The target is a periplasmic or secreted lipoprotein, or possibly one domain of it. Its binding site combines helices and loops, with a hydrophobic patch bordered by charged side chains. The binder is a nanobody.

Target sequence: MPRLPPVSGQDLVRALKRLGFHEISQRGSHVKLRNGDTLCIVPLHRDLKKGTMAGILRQAKLSSEDVLKALMQ

Starting nanobody: DVQLVESGGGLVQPGGSLRLSCAASGFTLSSRLAGWFRQAPGKEREFIGAIVPGDGSTYYEVSEKGRFTISRDNSKNTLYLQMNSLRPEDTAVYYCAAWVRIGDSPSEVYWGQGTLVTVSS

A model of the two together, with the target as the first chain:
């Protein structure tokens, strides 16, 4: 399974929207997104740490491959 | 200035092989997500595969069944697509692309102009 490149929170939000998520709220530097019954929270940091990214993908029920393809669209 | 220039396309018989090249300038290819796409006449652009920054792990769309191989030569800042066992349905314009952030701007996908591969039967 490929490793994702370094991404910003804004880049990840953009990728999540391409994957069917919608922004439902923002609290400070954190954006909450929903796709059906699935929720995830993305901090709008310039460079998301690897552990934070893994946690967000787990919340979103997405693979790194899903996000990799969405980043290039 | 980010630039991607594909080369190596041409006319090839079914069953043949080609290696496409993508010379990158304006950024370090090994530090970016990069990959190959193709577009056949009248069809949407189709993802082939990608190579990740760092260790150069690759990911391919399953439909290619191992006929295509992506590699990178960091000393030449060049991406490659090795295509084997070519079929007429592989006829398309092949594009390389890279996901690049410049300064504080959002990351963008940059595309080459494409190189035509024709597989005639």
């Amino acid at each position: 399974m490929p490793r994702l490149p370094p991404v910003s929170g804004q880049d990840l939000v953009r990728a999540l929207k391409r994957l069917g998520f919608h922004e439902i709220s923002q609290r400070g530097s954190h954006v909450k997104l929903r796709n059906g019954d699935t929720l995830c929270i993305v901090p709008l940091h310039r460079d998301l740490k690897k552990g934070t990214m893994a946690g967000i993908l787990r919340q979103a029920k997405l693979s790194s491959e899903d996000v990799l393809k969405a980043l290039m669209q | 200035d980010v630039q991607l220039v594909e080369s190596g396309g041409g006319l090839v018989q079914p069953g043949g092989s080609l290696r496409l090249s993508c010379a990158a300038s304006g950024f370090t290819l090994s530090s970016r997500l990069a990959g190959w796409f193709r577009q056949a006449p009248g069809k949407e652009r189709e993802f082939i595969g990608a190579i990740v920054p760092g260790d150069g792990s690759t990911y391919y769309e399953v439909s290619e069944k191992g006929r295509f191989t992506i590699s990178r030569d960091n000393s030449k800042n060049t991406l490659y697509l090795q295509m084997n066992s070519l079929r007429p349905e592989d006829t398309a314009v092949y594009y390389c692309a890279a996901w690049v952030r410049i300064g504080d701007s959002p990351s963008e996908v940059y595309w080459g102009q494409g190189t035509l591969v024709t597989v005639s039967s």

Residues are numbered sequentially along each chain, not by an antibody scheme. All structures and changes in binding here come from computation rather than experiment.

At the start, nanobody Leu33, Phe37, Pro53, Trp99 and Val109 cover the target's hydrophobic Pro5, Val7, Leu68, Leu71 and Met72. Nanobody Glu61 and Arg101 form salt bridges with target Lys69 and Asp11, respectively. Every mutation is in the nanobody, and each mutant is built from and compared with the incumbent, the best design so far.

## Mutant 1

What do A97W, D104Y and S107W do together in CDR3?

Prediction: Predicted affinity is lower. Nanobody Ser107 hydrogen-bonds to target Asp11, while Ala97 and Asp104 only graze target Met72 and Arg46. The aromatic replacements may crowd the loop, but the mutant cannot be placed reliably, and no mutation can be blamed alone.

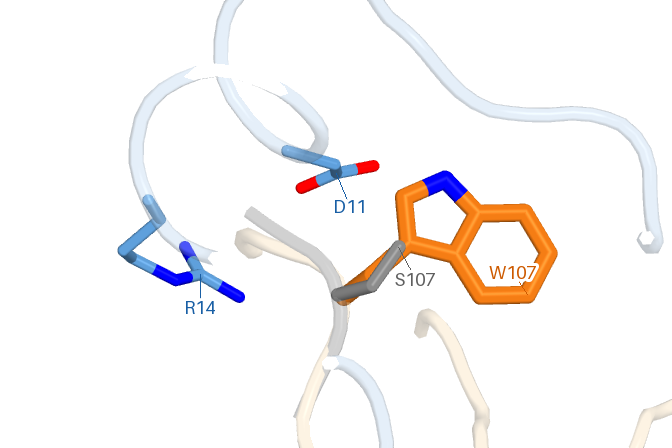
S107W, overlaid on the incumbent's pose, with the old side chain gray, the new one orange and target Asp11 and Arg14 blue. Throughout, dashed lines are the polar contacts of just the one model drawn; the discussion ignores those that don't recur across predictions.

## Mutant 2

How does L33R in CDR1 fare alongside R101K and S107T in CDR3?

Prediction: This set lowers predicted affinity and leaves the binding mode uncertain. Nanobody Leu33 rests against target Pro5, Leu68 and Met72, where a charge is probably costly to bury. The milder CDR3 mutations could also disturb bonds to target Asp11.

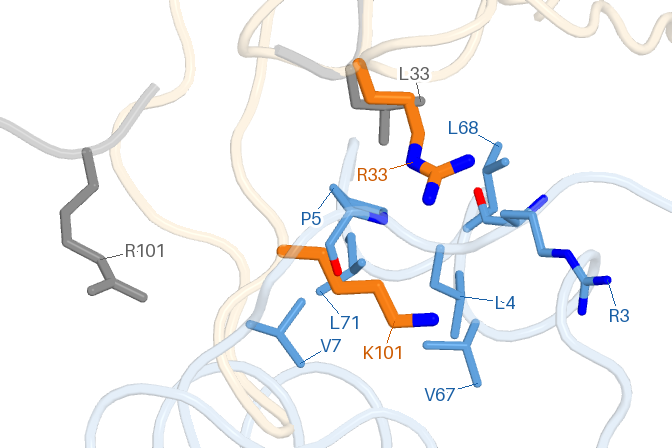
L33R and R101K, overlaid on the incumbent's pose, with target Pro5, Val7, Leu68 and Leu71.

## Mutant 3

What follows from V52E in CDR2?

Prediction: Predicted affinity drops. Nanobody Val52 lightly touches target Arg3 and Leu68. Glutamate could in principle pair with the arginine, but no dependable pose emerges; a charge beside the leucine may cost more than it gains.

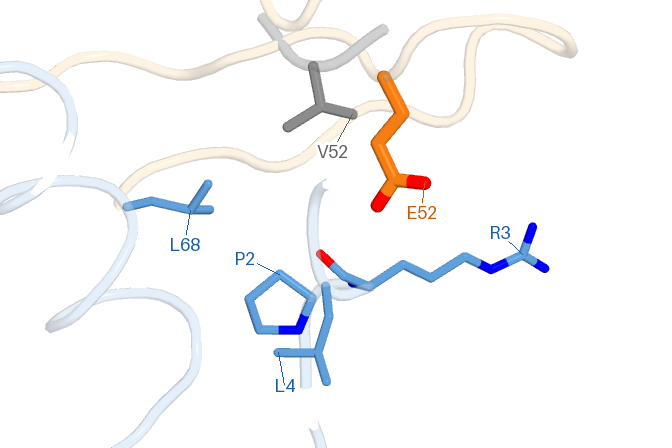
V52E with target Pro2, Arg3, Leu4 and Leu68.

## Mutant 4

What happens with L33Y, V52I and A98P, one in each CDR?

Prediction: The mutant has lower predicted affinity, and its contacts are unresolved. Tyrosine may be too large for the hydrophobic seat of nanobody Leu33, and proline may distort CDR3 near target Met72. The effect of V52I, near target Leu68, cannot be separated out.

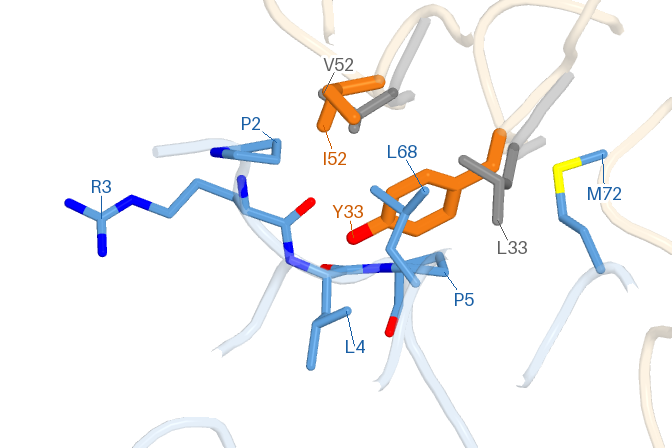
L33Y and V52I, overlaid on the incumbent's pose, with target Arg3, Pro5, Leu68 and Met72.

## Mutant 5

Does Y59H in CDR2 change anything?

Prediction: Predicted affinity is about the same, so the incumbent stays. Nanobody Tyr59 lies against target Pro2, Glu65 and Lys69. Histidine loses the lysine contact but adds a hydrogen bond to Glu65, while nanobody Arg101 gains one to the backbone of target Arg46. These changes may cancel out.

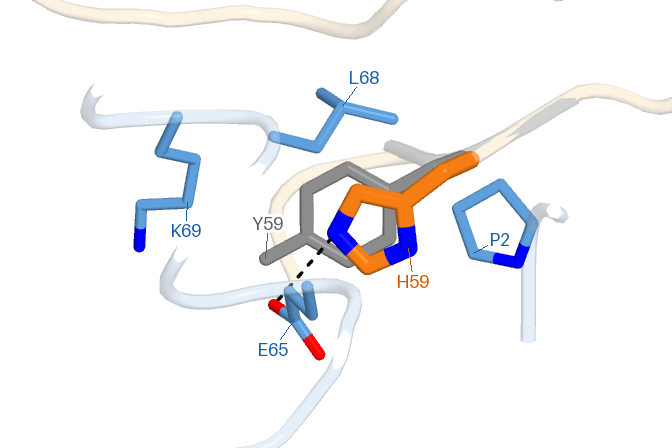
Y59H with target Pro2, Glu65, Leu68 and Lys69.

## Mutant 6

What is the effect of G35E in CDR1?

Prediction: It lowers predicted affinity. Nanobody Gly35 just reaches target Met72. The mutant's placement is unreliable, but glutamate plausibly forces bulk and charge into a tight, nonpolar space.

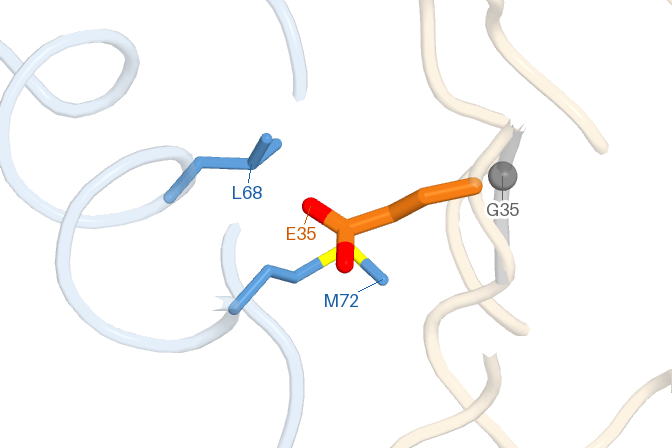
G35E, overlaid on the incumbent's pose, with target Leu68 and Met72.

## Mutant 7

How does V52M compare with the incumbent?

Prediction: Predicted affinity is essentially unchanged, and valine stays. The longer methionine turns a glancing contact with target Leu68 into packing, and nanobody Asp55 gains a salt bridge to target Arg3. Added contacts need not bring a predicted gain.

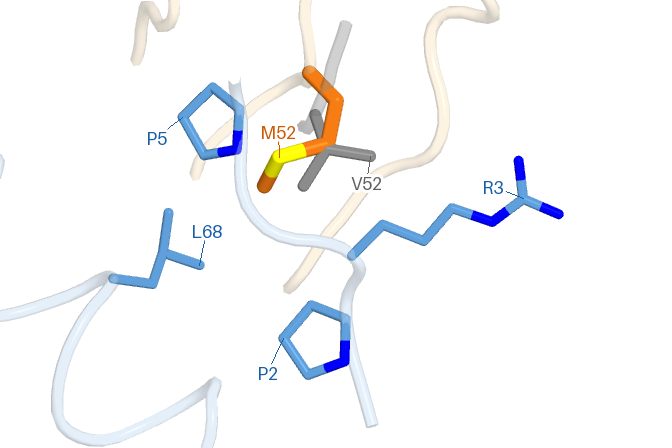
V52M with target Pro2, Arg3, Pro5 and Leu68.

## Mutant 8

What does P106R do in CDR3?

Prediction: Predicted affinity is higher, and this mutant becomes the incumbent. Proline only skims target Arg14, and arginine only skims Asp11 and Arg14, so direct contacts do not explain the gain. Nearby, nanobody Ser105 gains a backbone hydrogen bond with target Ser8 and packing against Gln10, while nanobody Arg101 bonds to the backbone of target Arg46. Removing the rigid proline may let the loop settle better.

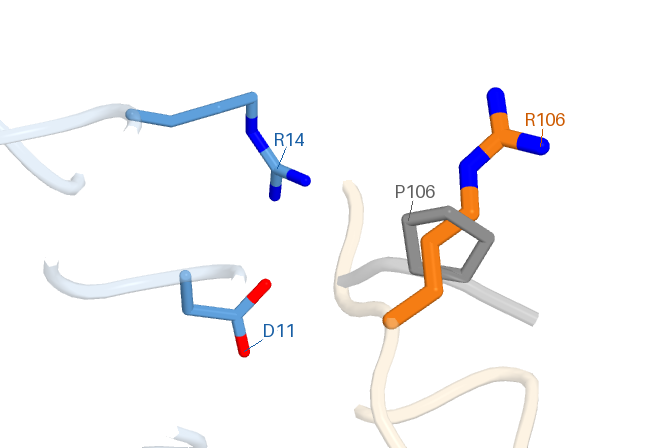
P106R with target Asp11 and Arg14.

## Mutant 9

What about S107D, one residue further along?

Prediction: Here predicted affinity is lower. Backbone hydrogen bonds to target Asp11 and Arg14 persist, but the serine's side-chain bond to Asp11 gives way to a close pairing of negative charges, which probably repel. Nanobody Trp99 also loses its bond to the backbone of target Leu71, and Ser105 its contact with target Gln10.

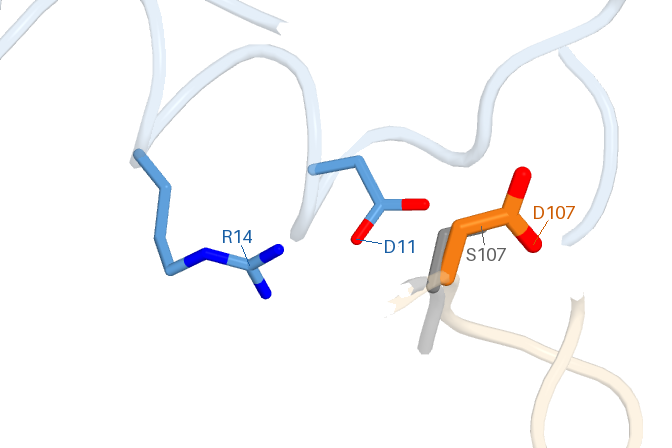
S107D with target Asp11 and Arg14.

## Mutant 10

How does S105T, adding a methyl group in CDR3, fare?

Prediction: Predicted affinity holds level, so serine stays. Threonine keeps the backbone bond to target Ser8 and the packing against Gln10, adds a hydrogen bond to Gln10, and also rests on target Ser8 and Arg46. The contacts do not explain why no gain follows.

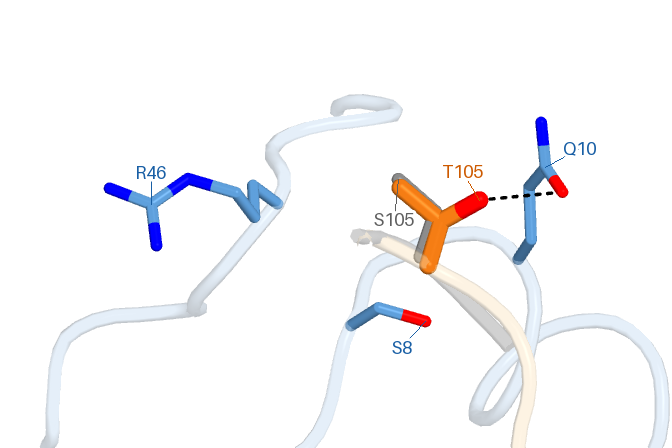
S105T with target Ser8, Gln10 and Arg46.

## Mutant 11

What comes of G35I, D55E and D104Q, spread across the CDRs?

Prediction: Predicted affinity is far lower, with no trustworthy pose. In the incumbent, Asp104 forms a salt bridge with target Arg46, which neutral glutamine cannot reproduce. Isoleucine at 35 may collide with target Met72, while D55E lengthens a side chain that only brushes target Arg3. Their shares of the loss are unknown.

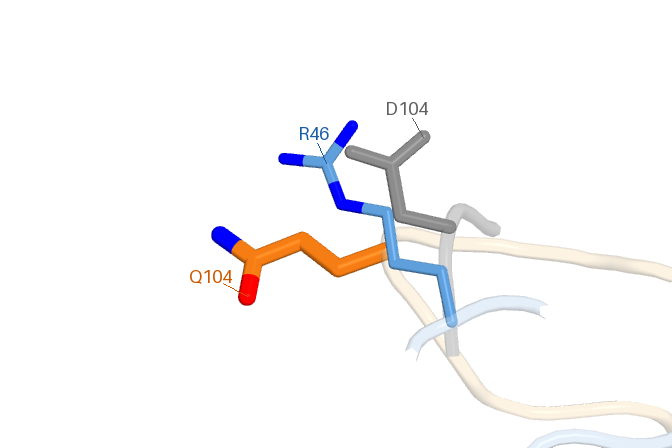
D104Q with target Arg46.

## Mutant 12

What does R101I do in CDR3?

Prediction: The result is lower predicted affinity. The incumbent's Arg101 now forms a salt bridge with target Asp47 and a hydrogen bond to the backbone of Arg46. An isoleucine side chain can make neither, a likely explanation, although the mutant's geometry is uncertain.

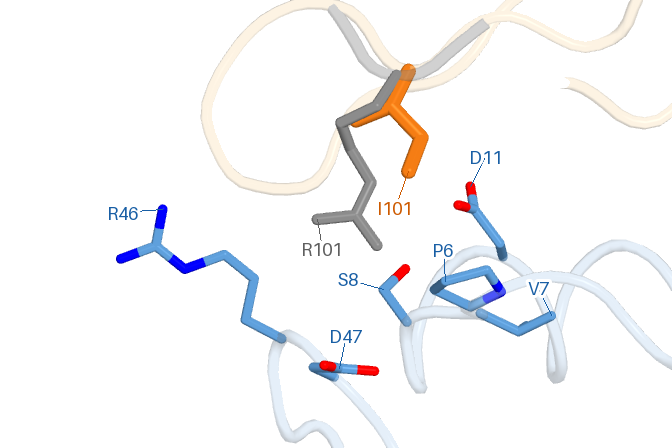
R101I with target Asp11, Arg46 and Asp47 among the residues drawn.

## Mutant 13

How do A34I in CDR1, A50Y in CDR2 and W99E in CDR3 combine?

Prediction: Together they give far lower predicted affinity and no well-defined complex. Nanobody Trp99 covers target Pro5, Val7, Asp11 and Leu71; glutamate removes that broad surface and may repel Asp11. Both alanines sit at the edge of target Met72, where larger residues might not fit.

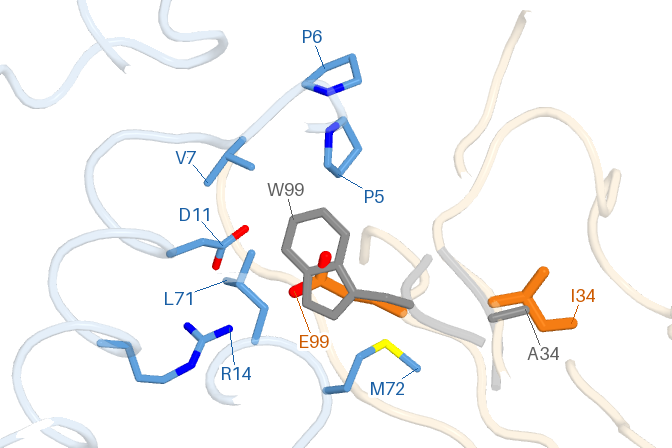
W99E and A34I with target Pro5, Val7, Asp11, Leu71 and Met72.

## Mutant 14

What happens with W99R alone?

Prediction: Predicted affinity rises, making this the incumbent. Arginine gives up tryptophan's packing against target Pro5 and Val7 and its bond to the Leu71 backbone, but still lies along Leu71 and forms a salt bridge with Asp11. Nanobody Tyr59 also reaches target Leu68. The charge pairing seems to outweigh further losses: nanobody Arg101 releases target Arg46 and Asp47, and Ser107 loses its side-chain bond to target Asp11.

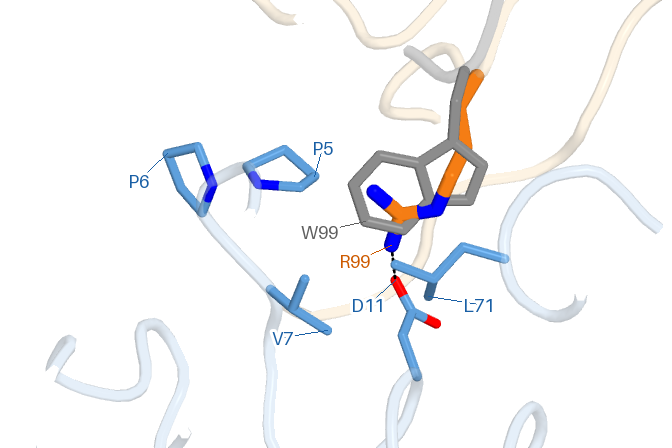
W99R with target Pro5, Pro6, Val7, Asp11 and Leu71.

## Mutant 15

What do R32S and A34T in CDR1 do together with V52I?

Prediction: Predicted affinity is higher, and all three pass into the incumbent. Nanobody position 32 has no stable target contact before or after, and 34 still only grazes target Met72, whereas Ile52 now packs against target Leu68. Nanobody Arg99 gains a hydrogen bond to the backbone of target Pro6, and Arg101 and Ser107 recover their bonds to target Asp47 and Asp11. No single mutation can take the credit.

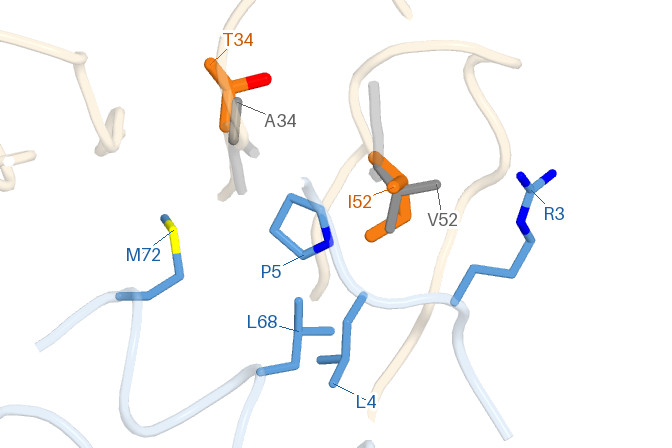
V52I and A34T with target Arg3, Pro5, Leu68 and Met72.

## Mutant 16

What is the outcome of T34S, R99N and R106Y?

Prediction: They lower predicted affinity. Nanobody Asn99 bonds to the backbone of target Leu71 but loses arginine's packing there, its bond to Pro6 and its salt bridge with Asp11. That is the likeliest cause, though unproven, since nanobody Ser34 still skims target Met72 and Tyr106 replaces a like-charge approach to target Arg14 with packing.

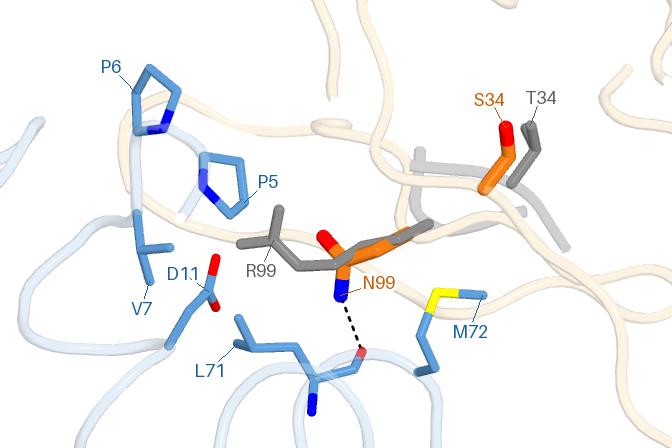
R99N and T34S with target Pro6, Asp11, Leu71 and Met72.

## Mutant 17

How does Y59W in CDR2 fare?

Prediction: Predicted affinity is lower, so tyrosine stays. Tryptophan keeps the packing against target Pro2, Glu65 and Leu68 and extends it to Lys69. These contacts do not account for the loss.

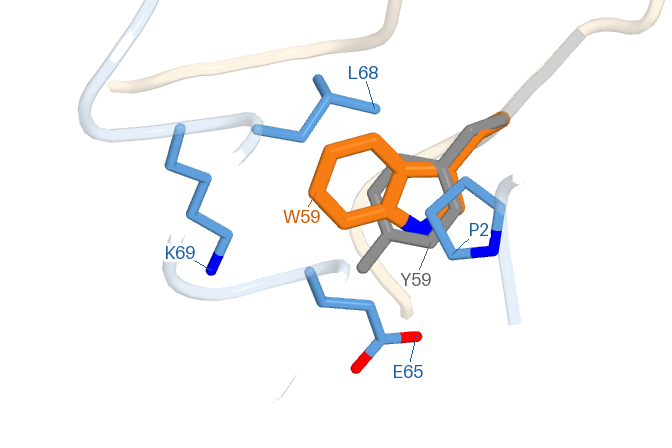
Y59W with target Pro2, Glu65, Leu68 and Lys69.

## The final design

The best design is mutant 15, carrying R32S, A34T, V52I, W99R and P106R. Its predicted affinity is far higher than the starting nanobody's, and its interface is modelled with moderate confidence.

Final nanobody: DVQLVESGGGLVQPGGSLRLSCAASGFTLSSSLTGWFRQAPGKEREFIGAIIPGDGSTYYEVSEKGRFTISRDNSKNTLYLQMNSLRPEDTAVYYCAARVRIGDSRSEVYWGQGTLVTVSS

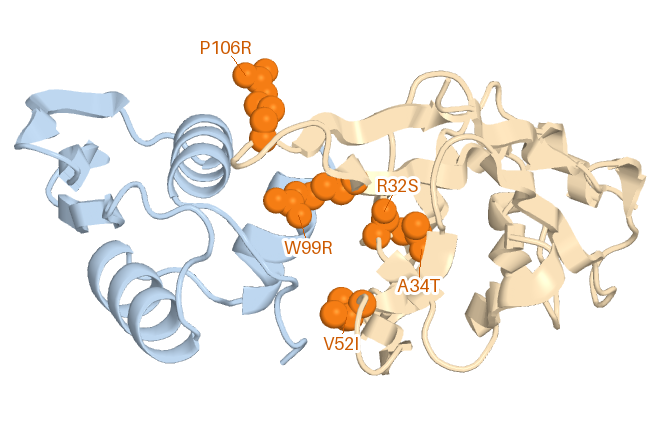
The final complex, with the target pale blue, the nanobody pale orange and side chains that differ from the start as orange spheres.

## What this target wants

The predictions favor nonpolar cover over target Pro5, Leu68 and Met72, supplied by nanobody Leu33, Phe37, Ile52, Pro53 and Val109. At the rim, nanobody Phe47 and Glu61 meet target Lys69, and Asp55 pairs with target Arg3. Nanobody position 59 does as well with histidine as with tyrosine, but worse with tryptophan.

In CDR3, they favor complementary charges and hydrogen bonds: arginine at 99 for target Asp11, arginine at 101 for target Asp47, aspartate at 104 for target Arg46, and serine at 107 for target Asp11. Position 105 accepts serine or threonine, and 106 does better with arginine than proline, perhaps through loop shape.

The predictions disfavor acidic residues at nanobody positions 35, 52 and 107, and isoleucine at 101. Less certainly, because the evidence comes from combined mutations, they also argue against charge or extra bulk at 33, large side chains crowding target Met72, and glutamate or asparagine at 99.